# Editing a nanobody against a YlxR family protein

Target, the YlxR family protein from Gleimia hominis: MSPVYTDRNVPVRTCVGCRRRKPASDMVRYVWDASAQTVVLDSARKRPGRGAWMCDDPKCQQRAERTRAFNRAFRL

Starting nanobody, numbered sequentially along the chain: DVQLQESGGGLVQAGGSLRLSCAASGSISRFPTMGWWRQAPGKEREFVARITSEGSTKLADSVKGRFTISIDSAENTLALQMNRLKPEDTAVYYCFAFDVTMYWGQGTQVTVSS

Backbone model:
């Protein structure tokens, strides 16, 4: 076993589009920016605030739109 | 609210090129993701391309190498350059912008004749 490389525990998150649980490394983080009243990308995963995660997959984006997933995630 | 308006569609011969533009009523830079979907007659709407506010692009396999997506911040427009067009590219092309909500344009018809 290579604990330095293979046993790093990558957080698991639920994609707001497809609702599957996946490693966060496979997804894009979005954060609500209250001052700008908009969602921003957080590709560096360092922005403070409530985050939502979604696969970088057009089908997940389509599902998220259909279900208003970001509105729910950000309580809008 | 956000209004998106596509332009640049039309009739073109196979092998030709078209450039689609999408103008937004508000600042285009506020959207984490913008892009294009298309719908051919009798088919479901399908993904074409998207660009992120950080400049990352993704294109559908069927258009890779032929289409280029870009943002012109000075003009506040999103563009889709379509080269080496094929009859199967015939569709209504919709601009979209995403933040919390998906915003869609009205669509512009692209017709590629053989």
């Amino acid at each position: 076993m290579s604990p330095v490389y293979t046993d790093r525990n990558v957080p698991v998150r639920t994609c707001v589009g497809c609702r599957r649980r996946k490693p966060a490394s496979d997804m894009v983080r979005y954060v609500w920016d209250a001052s700008a009243q908009t969602v921003v990308l957080d590709s560096a995963r360092k922005r403070p605030g409530r985050g939502a995660w979604m696969c970088d997959d057009p089908k997940c984006q389509q599902r998220a739109e259909r279900t208003r997933a970001f509105n729910r995630a950000f309580r809008l | 609210d956000v209004q998106l308006q596509e332009s640049g569609g039309g009739l073109v011969q196979a092998g030709g090129s078209l450039r689609l533009s999408c103008a937004a009523s508000g600042s285009i830079s506020r959207f984490p993701t913008m892009g294009w979907w298309r719908q051919a007659p009798g088919k479901e709407r399908e993904f074409v391309a998207r660009i992120t506010s950080e400049g990352s692009t993704k294109l559908a396999d069927s258009v890779k190498g032929r289409f280029t997506i870009s943002i012109d911040s000075a003009e506040n427009t999103l563009a889709l350059q379509m080269n080496r067009l094929k009859p199967e590219d015939t569709a209504v092309y919709y601009c979209f912008a995403f933040d919390v909500t998906m915003y869609w344009g009205q669509g512009t018809q692209v017709t590629v004749s053989s």

All structures and binding effects here are computed estimates that await experimental confirmation.

## E54M

The first mutant replaced E54, in the nanobody's CDR2 loop, with methionine. The starting design could not be placed reliably on the target, so E54 had no assignable contacts. The edit was predicted to be harmful. The mutant's placement was also uncertain, leaving the result unexplained, and the starting design remained the current lead.

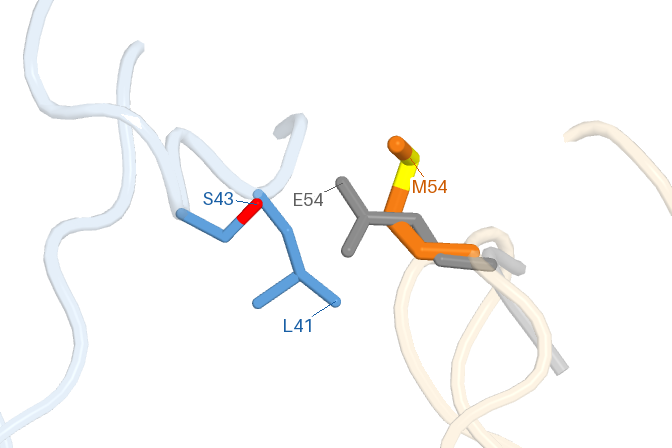
E54M is shown with target L41 and S43, the old side chain in gray, the new in orange and target residues in blue. Dashes in these pictures mark polar contacts in a single prediction; the text counts only contacts that most of the models share.

## F98W

In CDR3, F98, likewise without assignable contacts, became tryptophan. This was predicted to boost binding greatly, and the mutant became the current lead. The nanobody now had a defined position, with W98 against target Y30, V39, Q61 and F70. The larger ring probably anchored it on this mostly hydrophobic patch.

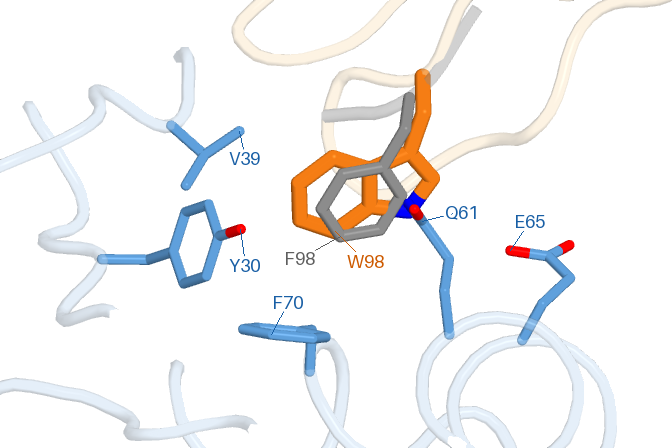
F98W is shown with target Y30, V39, Q61, E65 and F70.

## T33S + E54T

Binder T33, in CDR1, grazed target Q61, while E54 lay against target L41 and hydrogen-bonded to S43. Changing them to serine and threonine was predicted to weaken binding. S33 kept its faint contact, but T54 only brushed its partners, suggesting that a short, branched side chain reached them poorly.

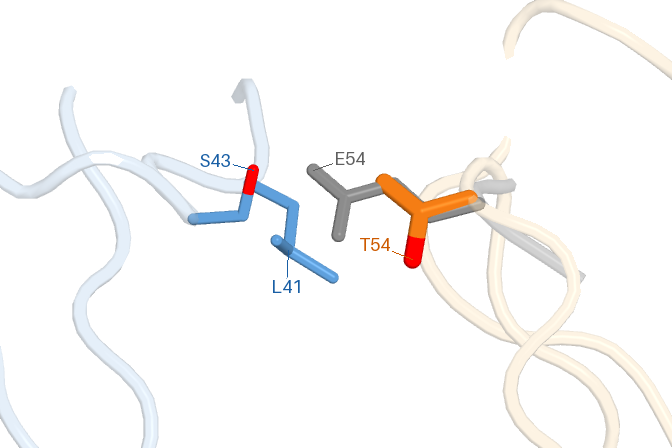
E54T is shown with target L41 and S43.

## E54D + D99S

This mutant shortened E54, the partner of target L41 and S43, and put serine at CDR3's D99, which skimmed target V39. It was expected to be a stronger binder and became the current lead.

D54 preserved both interactions, and S99 lightly met target T38 and V39. The backbone of binder R30 gained a hydrogen bond to target T38, binder P32 met target Y30, and binder V100 traded target F74 for N71. Removing a charge beside the hydrophobic V39 may have helped the loops settle, though this mutant could not separate the edits.

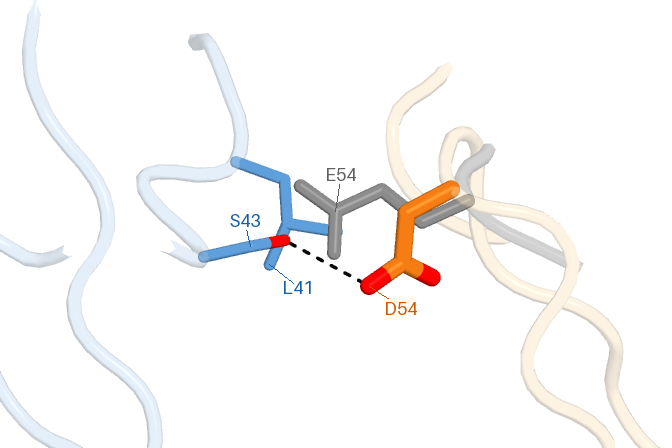
E54D is shown with target L41 and S43.

## R50S + S99T

CDR2's R50, which formed a salt bridge with target D56, became serine, and S99, near target T38 and V39, became threonine. The pair was predicted to be very harmful. S50 had no lasting contact, T99 only grazed V39, and binder P32 left target Y30. Losing the charge pair was a plausible cause, although branching at 99 may also have mattered.

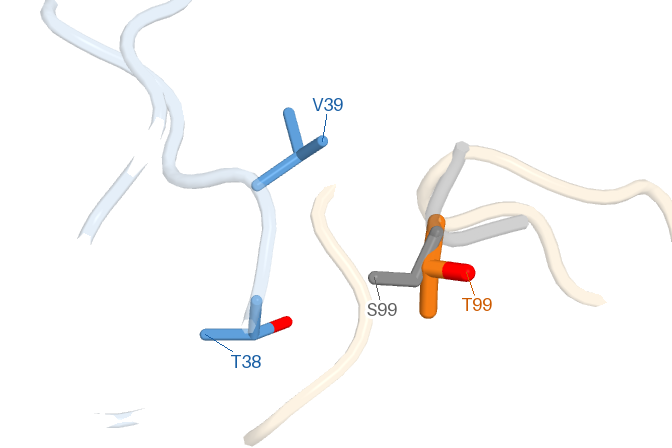
S99T is shown with target T38 and V39.

## F31Y + K58L

Tyrosine replaced CDR1's F31, which had no stable partner, and leucine replaced CDR2's K58, which brushed target D56 and P58. Together they were predicted to strengthen binding, and both were carried forward.

Y31 remained unengaged, whereas L58 rested on target P58, a nonpolar ring that plausibly suited leucine. Binder R30 gained hydrogen bonds to the target backbone at A36 and Q37, as did binder S99 at V39, while binder P32 lost contact with target Y30. Neither edit was tested alone.

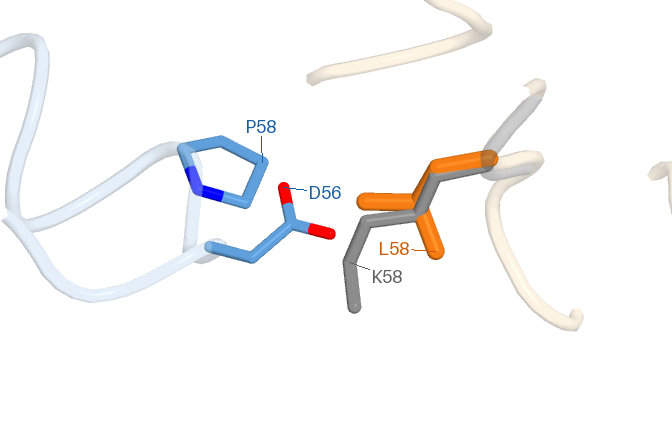
K58L is shown with target D56 and P58.

## W98L + S99Y

Binder W98 sat against target Y30, V39, Q61 and F70, and S99 hydrogen-bonded to target T38 and the V39 backbone. With leucine and tyrosine in their places, the mutant was expected to be a much weaker binder. It could no longer be positioned reliably. Leucine may have underfilled the patch, and tyrosine may have crowded the target strand.

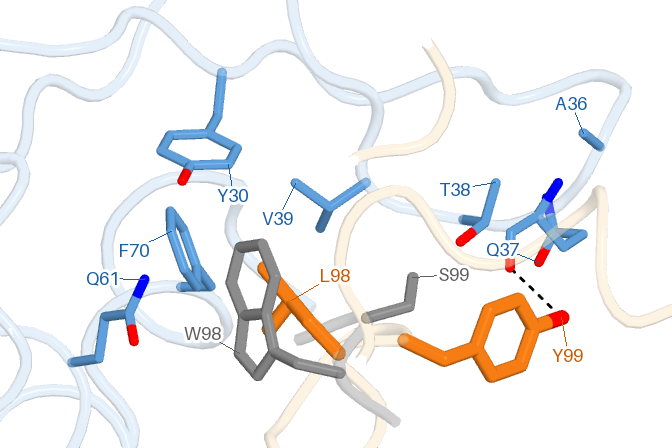
W98L + S99Y is shown with target Y30, A36, Q37, T38, V39, Q61 and F70.

## D54N + M102R

Asparagine replaced D54, beside target L41 and S43. Arginine replaced CDR3's M102, which contacted target Q61 and E65 and hydrogen-bonded to E65 through its backbone. The edits were predicted to diminish binding.

N54 kept its contacts, R102 formed a salt bridge with E65, and binder W98 also reached E65. However, position 102 lost its backbone bond and its Q61 contact, which the new charge pair perhaps could not repay.

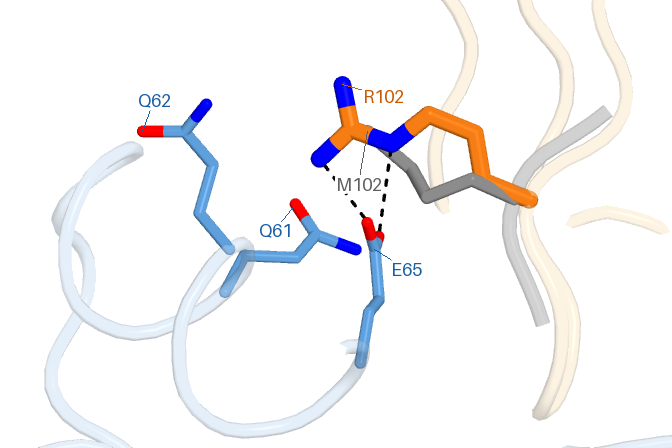
M102R is shown with target Q61, Q62 and E65.

## D54Y + S99V

Binder D54, hydrogen-bonded to target S43, became tyrosine, and S99, bonded to target T38 and V39, became valine. This was predicted to weaken binding sharply. Y54 still lay on target L41 and V99 on T38, but those hydrogen bonds vanished, probably at a cost. Binder R30 and V100 also lost contacts, while T52 and T101 gained some.

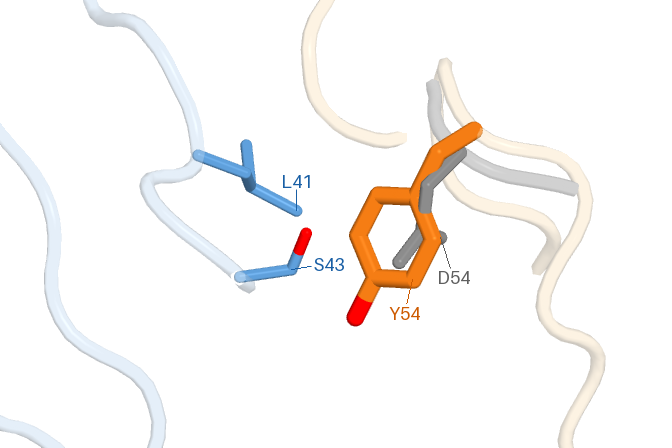
D54Y is shown with target L41 and S43.

## T101P + M102V

In CDR3, T101 skimmed target E65 and N71, and M102 engaged target Q61 and E65. Substituting proline and valine was predicted to be harmful. P101 had no steady partner, and V102 touched E65 without the backbone bond. Binder S99 lost its bond to target V39, and binder V100 left target W32, suggesting that the more constrained residues distorted the loop.

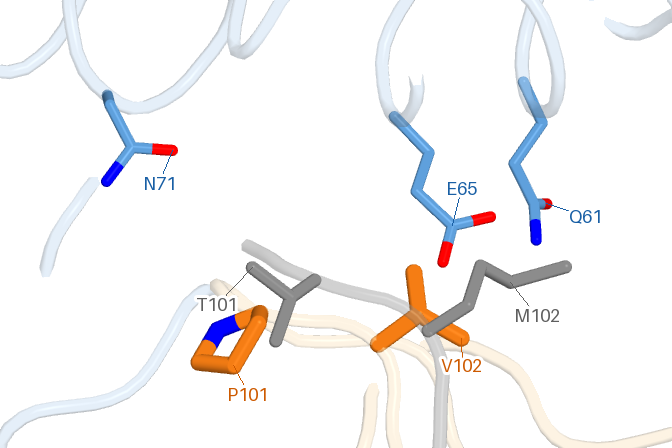
T101P + M102V is shown with target Q61, E65 and N71.

## L58F

Binder L58, resting on target P58, was enlarged to phenylalanine. This single edit was predicted to diminish binding greatly. F58 still met P58, so the contacts did not explain the loss; the rigid ring may have fitted less well.

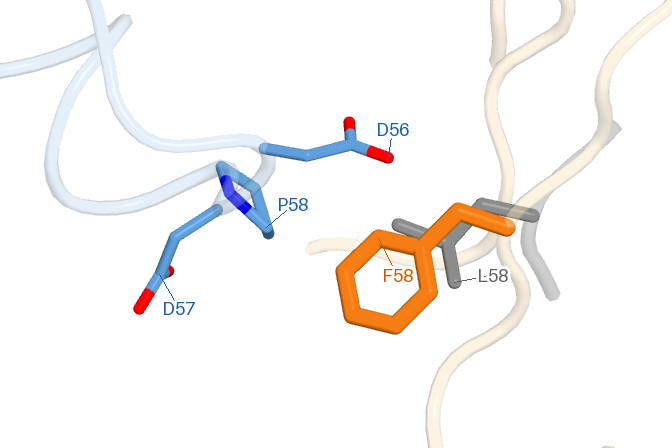
L58F is shown with target D56, D57 and P58.

## D54E

Binder D54, contacting target L41 and S43, reverted to glutamate. The edit was predicted to be harmless but offered no clear gain, so the current lead kept D54. Both interactions survived, and binder T52 settled against L41. Either acid seemed adequate, hinting that D99S had driven the earlier gain from E54D + D99S.

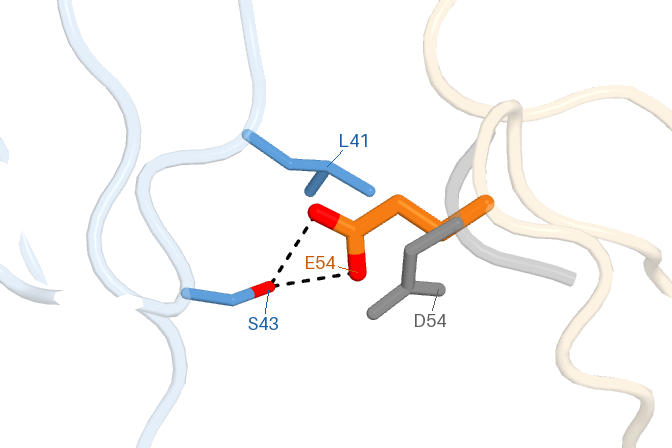
D54E is shown with target L41 and S43.

## S99H + T101I

Histidine replaced S99, which bonded to target T38 and V39, and isoleucine replaced T101, loosely beside target E65 and N71. The combination was predicted to be severely harmful. No dependable placement emerged. As with tyrosine, a ring at 99 may have been too bulky, though T101I could have contributed.

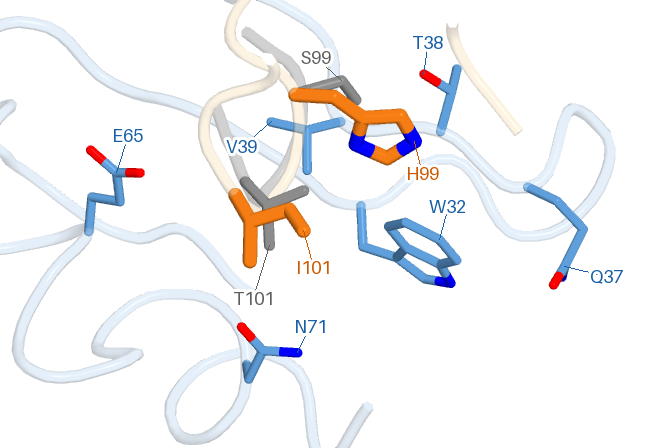
S99H + T101I is shown with target W32, Q37, T38, V39, E65 and N71.

## S53T

CDR2's S53, in marginal contact with target L41, became threonine. Predicted binding was essentially unchanged, and the edit was not kept. T53 was just as peripheral, so its extra methyl group probably had little to act on.

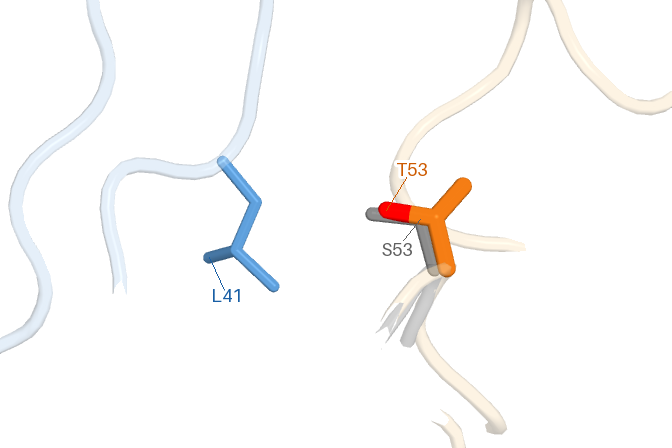
S53T is shown with target L41.

## R50K + T52V

In CDR2, R50 paired with target D56, and T52 grazed target L41. The mutant with lysine and valine was expected to be a weaker binder. K50 kept the salt bridge and V52 the faint contact, but binder D54 lost its hydrogen bond to target S43, possibly through a shift of the loop.

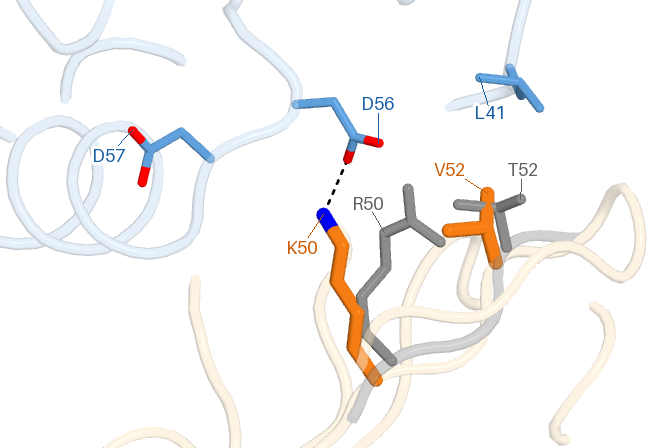
R50K + T52V is shown with target L41, D56 and D57.

## R50H + T52R

The same residues, R50 at target D56 and T52 near target L41, next became histidine and arginine. These edits were predicted to be helpful and entered the current lead.

H50 hydrogen-bonded to D56, while R52 took over the salt bridge and lay along L41. Binder L58 also met D56. Arginine plausibly suited 52 because its long stem could cover the leucine while its charged tip reached the aspartate, although neither edit was isolated.

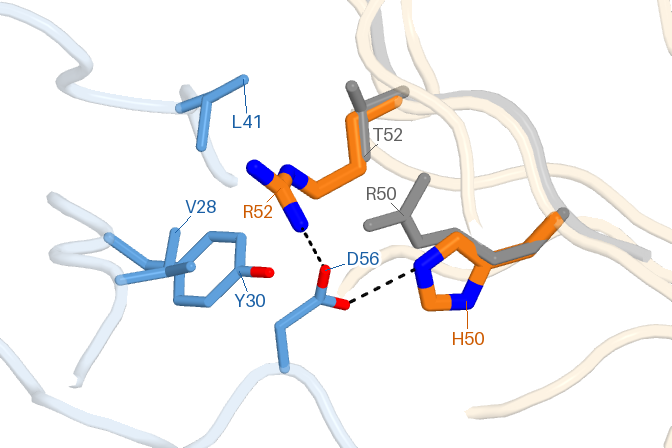
R50H + T52R is shown with target V28, Y30, L41 and D56.

## H50K + R52K

Lysines replaced H50 and R52, both partners of target D56. The swap was predicted to be harmless without improving on the current lead, which stayed. Both lysines formed salt bridges with D56, and K52 covered target L41, while binder L58 lost its D56 contact. Either long, positive side chain apparently served at 52.

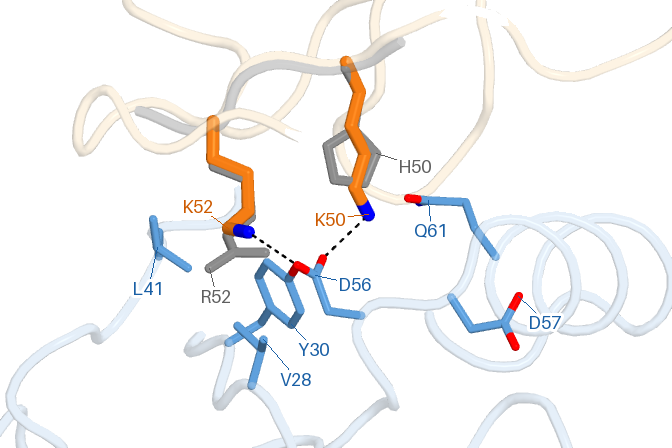
H50K + R52K is shown with target V28, Y30, L41, D56, D57 and Q61.

## L58G

Binder L58, now lying against target D56, was reduced to glycine. Removing the side chain was predicted to weaken binding. G58 made no persistent contact, and binder H50 lost its bond to D56, suggesting that leucine both covered the target and supported a neighbor.

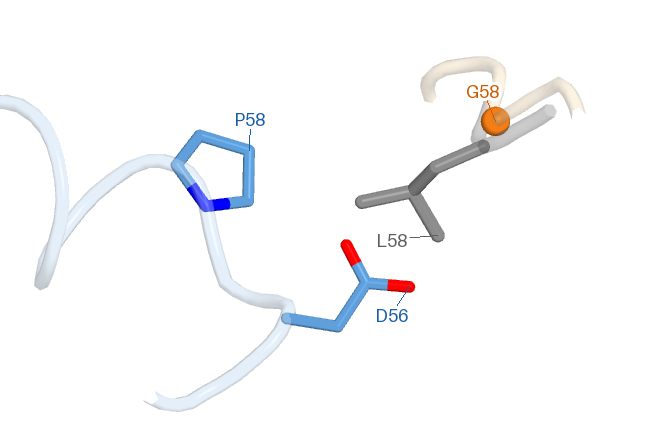
L58G is shown with target D56 and P58.

## The final design

The best design overall carried F31Y + R50H + T52R + E54D + K58L + F98W + D99S. It had a confidently modelled interface and was expected to be a far stronger binder than the start.

Final sequence: DVQLQESGGGLVQAGGSLRLSCAASGSISRYPTMGWWRQAPGKEREFVAHIRSDGSTLLADSVKGRFTISIDSAENTLALQMNRLKPEDTAVYYCFAWSVTMYWGQGTQVTVSS

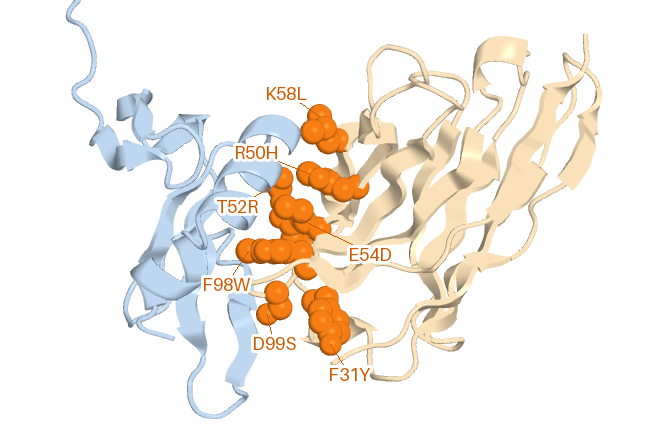
The final complex is shown with the target pale blue, the binder pale orange and the changed side chains as orange spheres.

## What this target wants from a binder

In CDR3, the predictions favored tryptophan at 98 against target Y30, V39, Q61 and F70, and a small, polar serine at 99, hydrogen-bonded to target T38 and the V39 backbone. Beside them, nonpolar V100 contacted target W32, V39, F70, N71 and L76, and flexible M102 offered its backbone to target E65.

In CDR2, they favored a hydrogen-bonding or positive residue at 50 and a long, positive one at 52, both facing target D56. Position 54 did best with an acid reaching target L41 and S43, and 58 with a medium-sized leucine. Unedited binder residues completed the interface: R30 bonded to target A36, Q37 and T38, P32 met target Y30 and V39 in the final model, and framework W37 and F47 covered target P58.

The predictions argued against phenylalanine at 98 and against phenylalanine or glycine at 58. Less certainly, since these edits came in pairs, they disfavored leucine at 98, bulky or branched residues at 99, leaving target D56 without a charged partner, and losing the hydrogen bonds to target S43 or E65.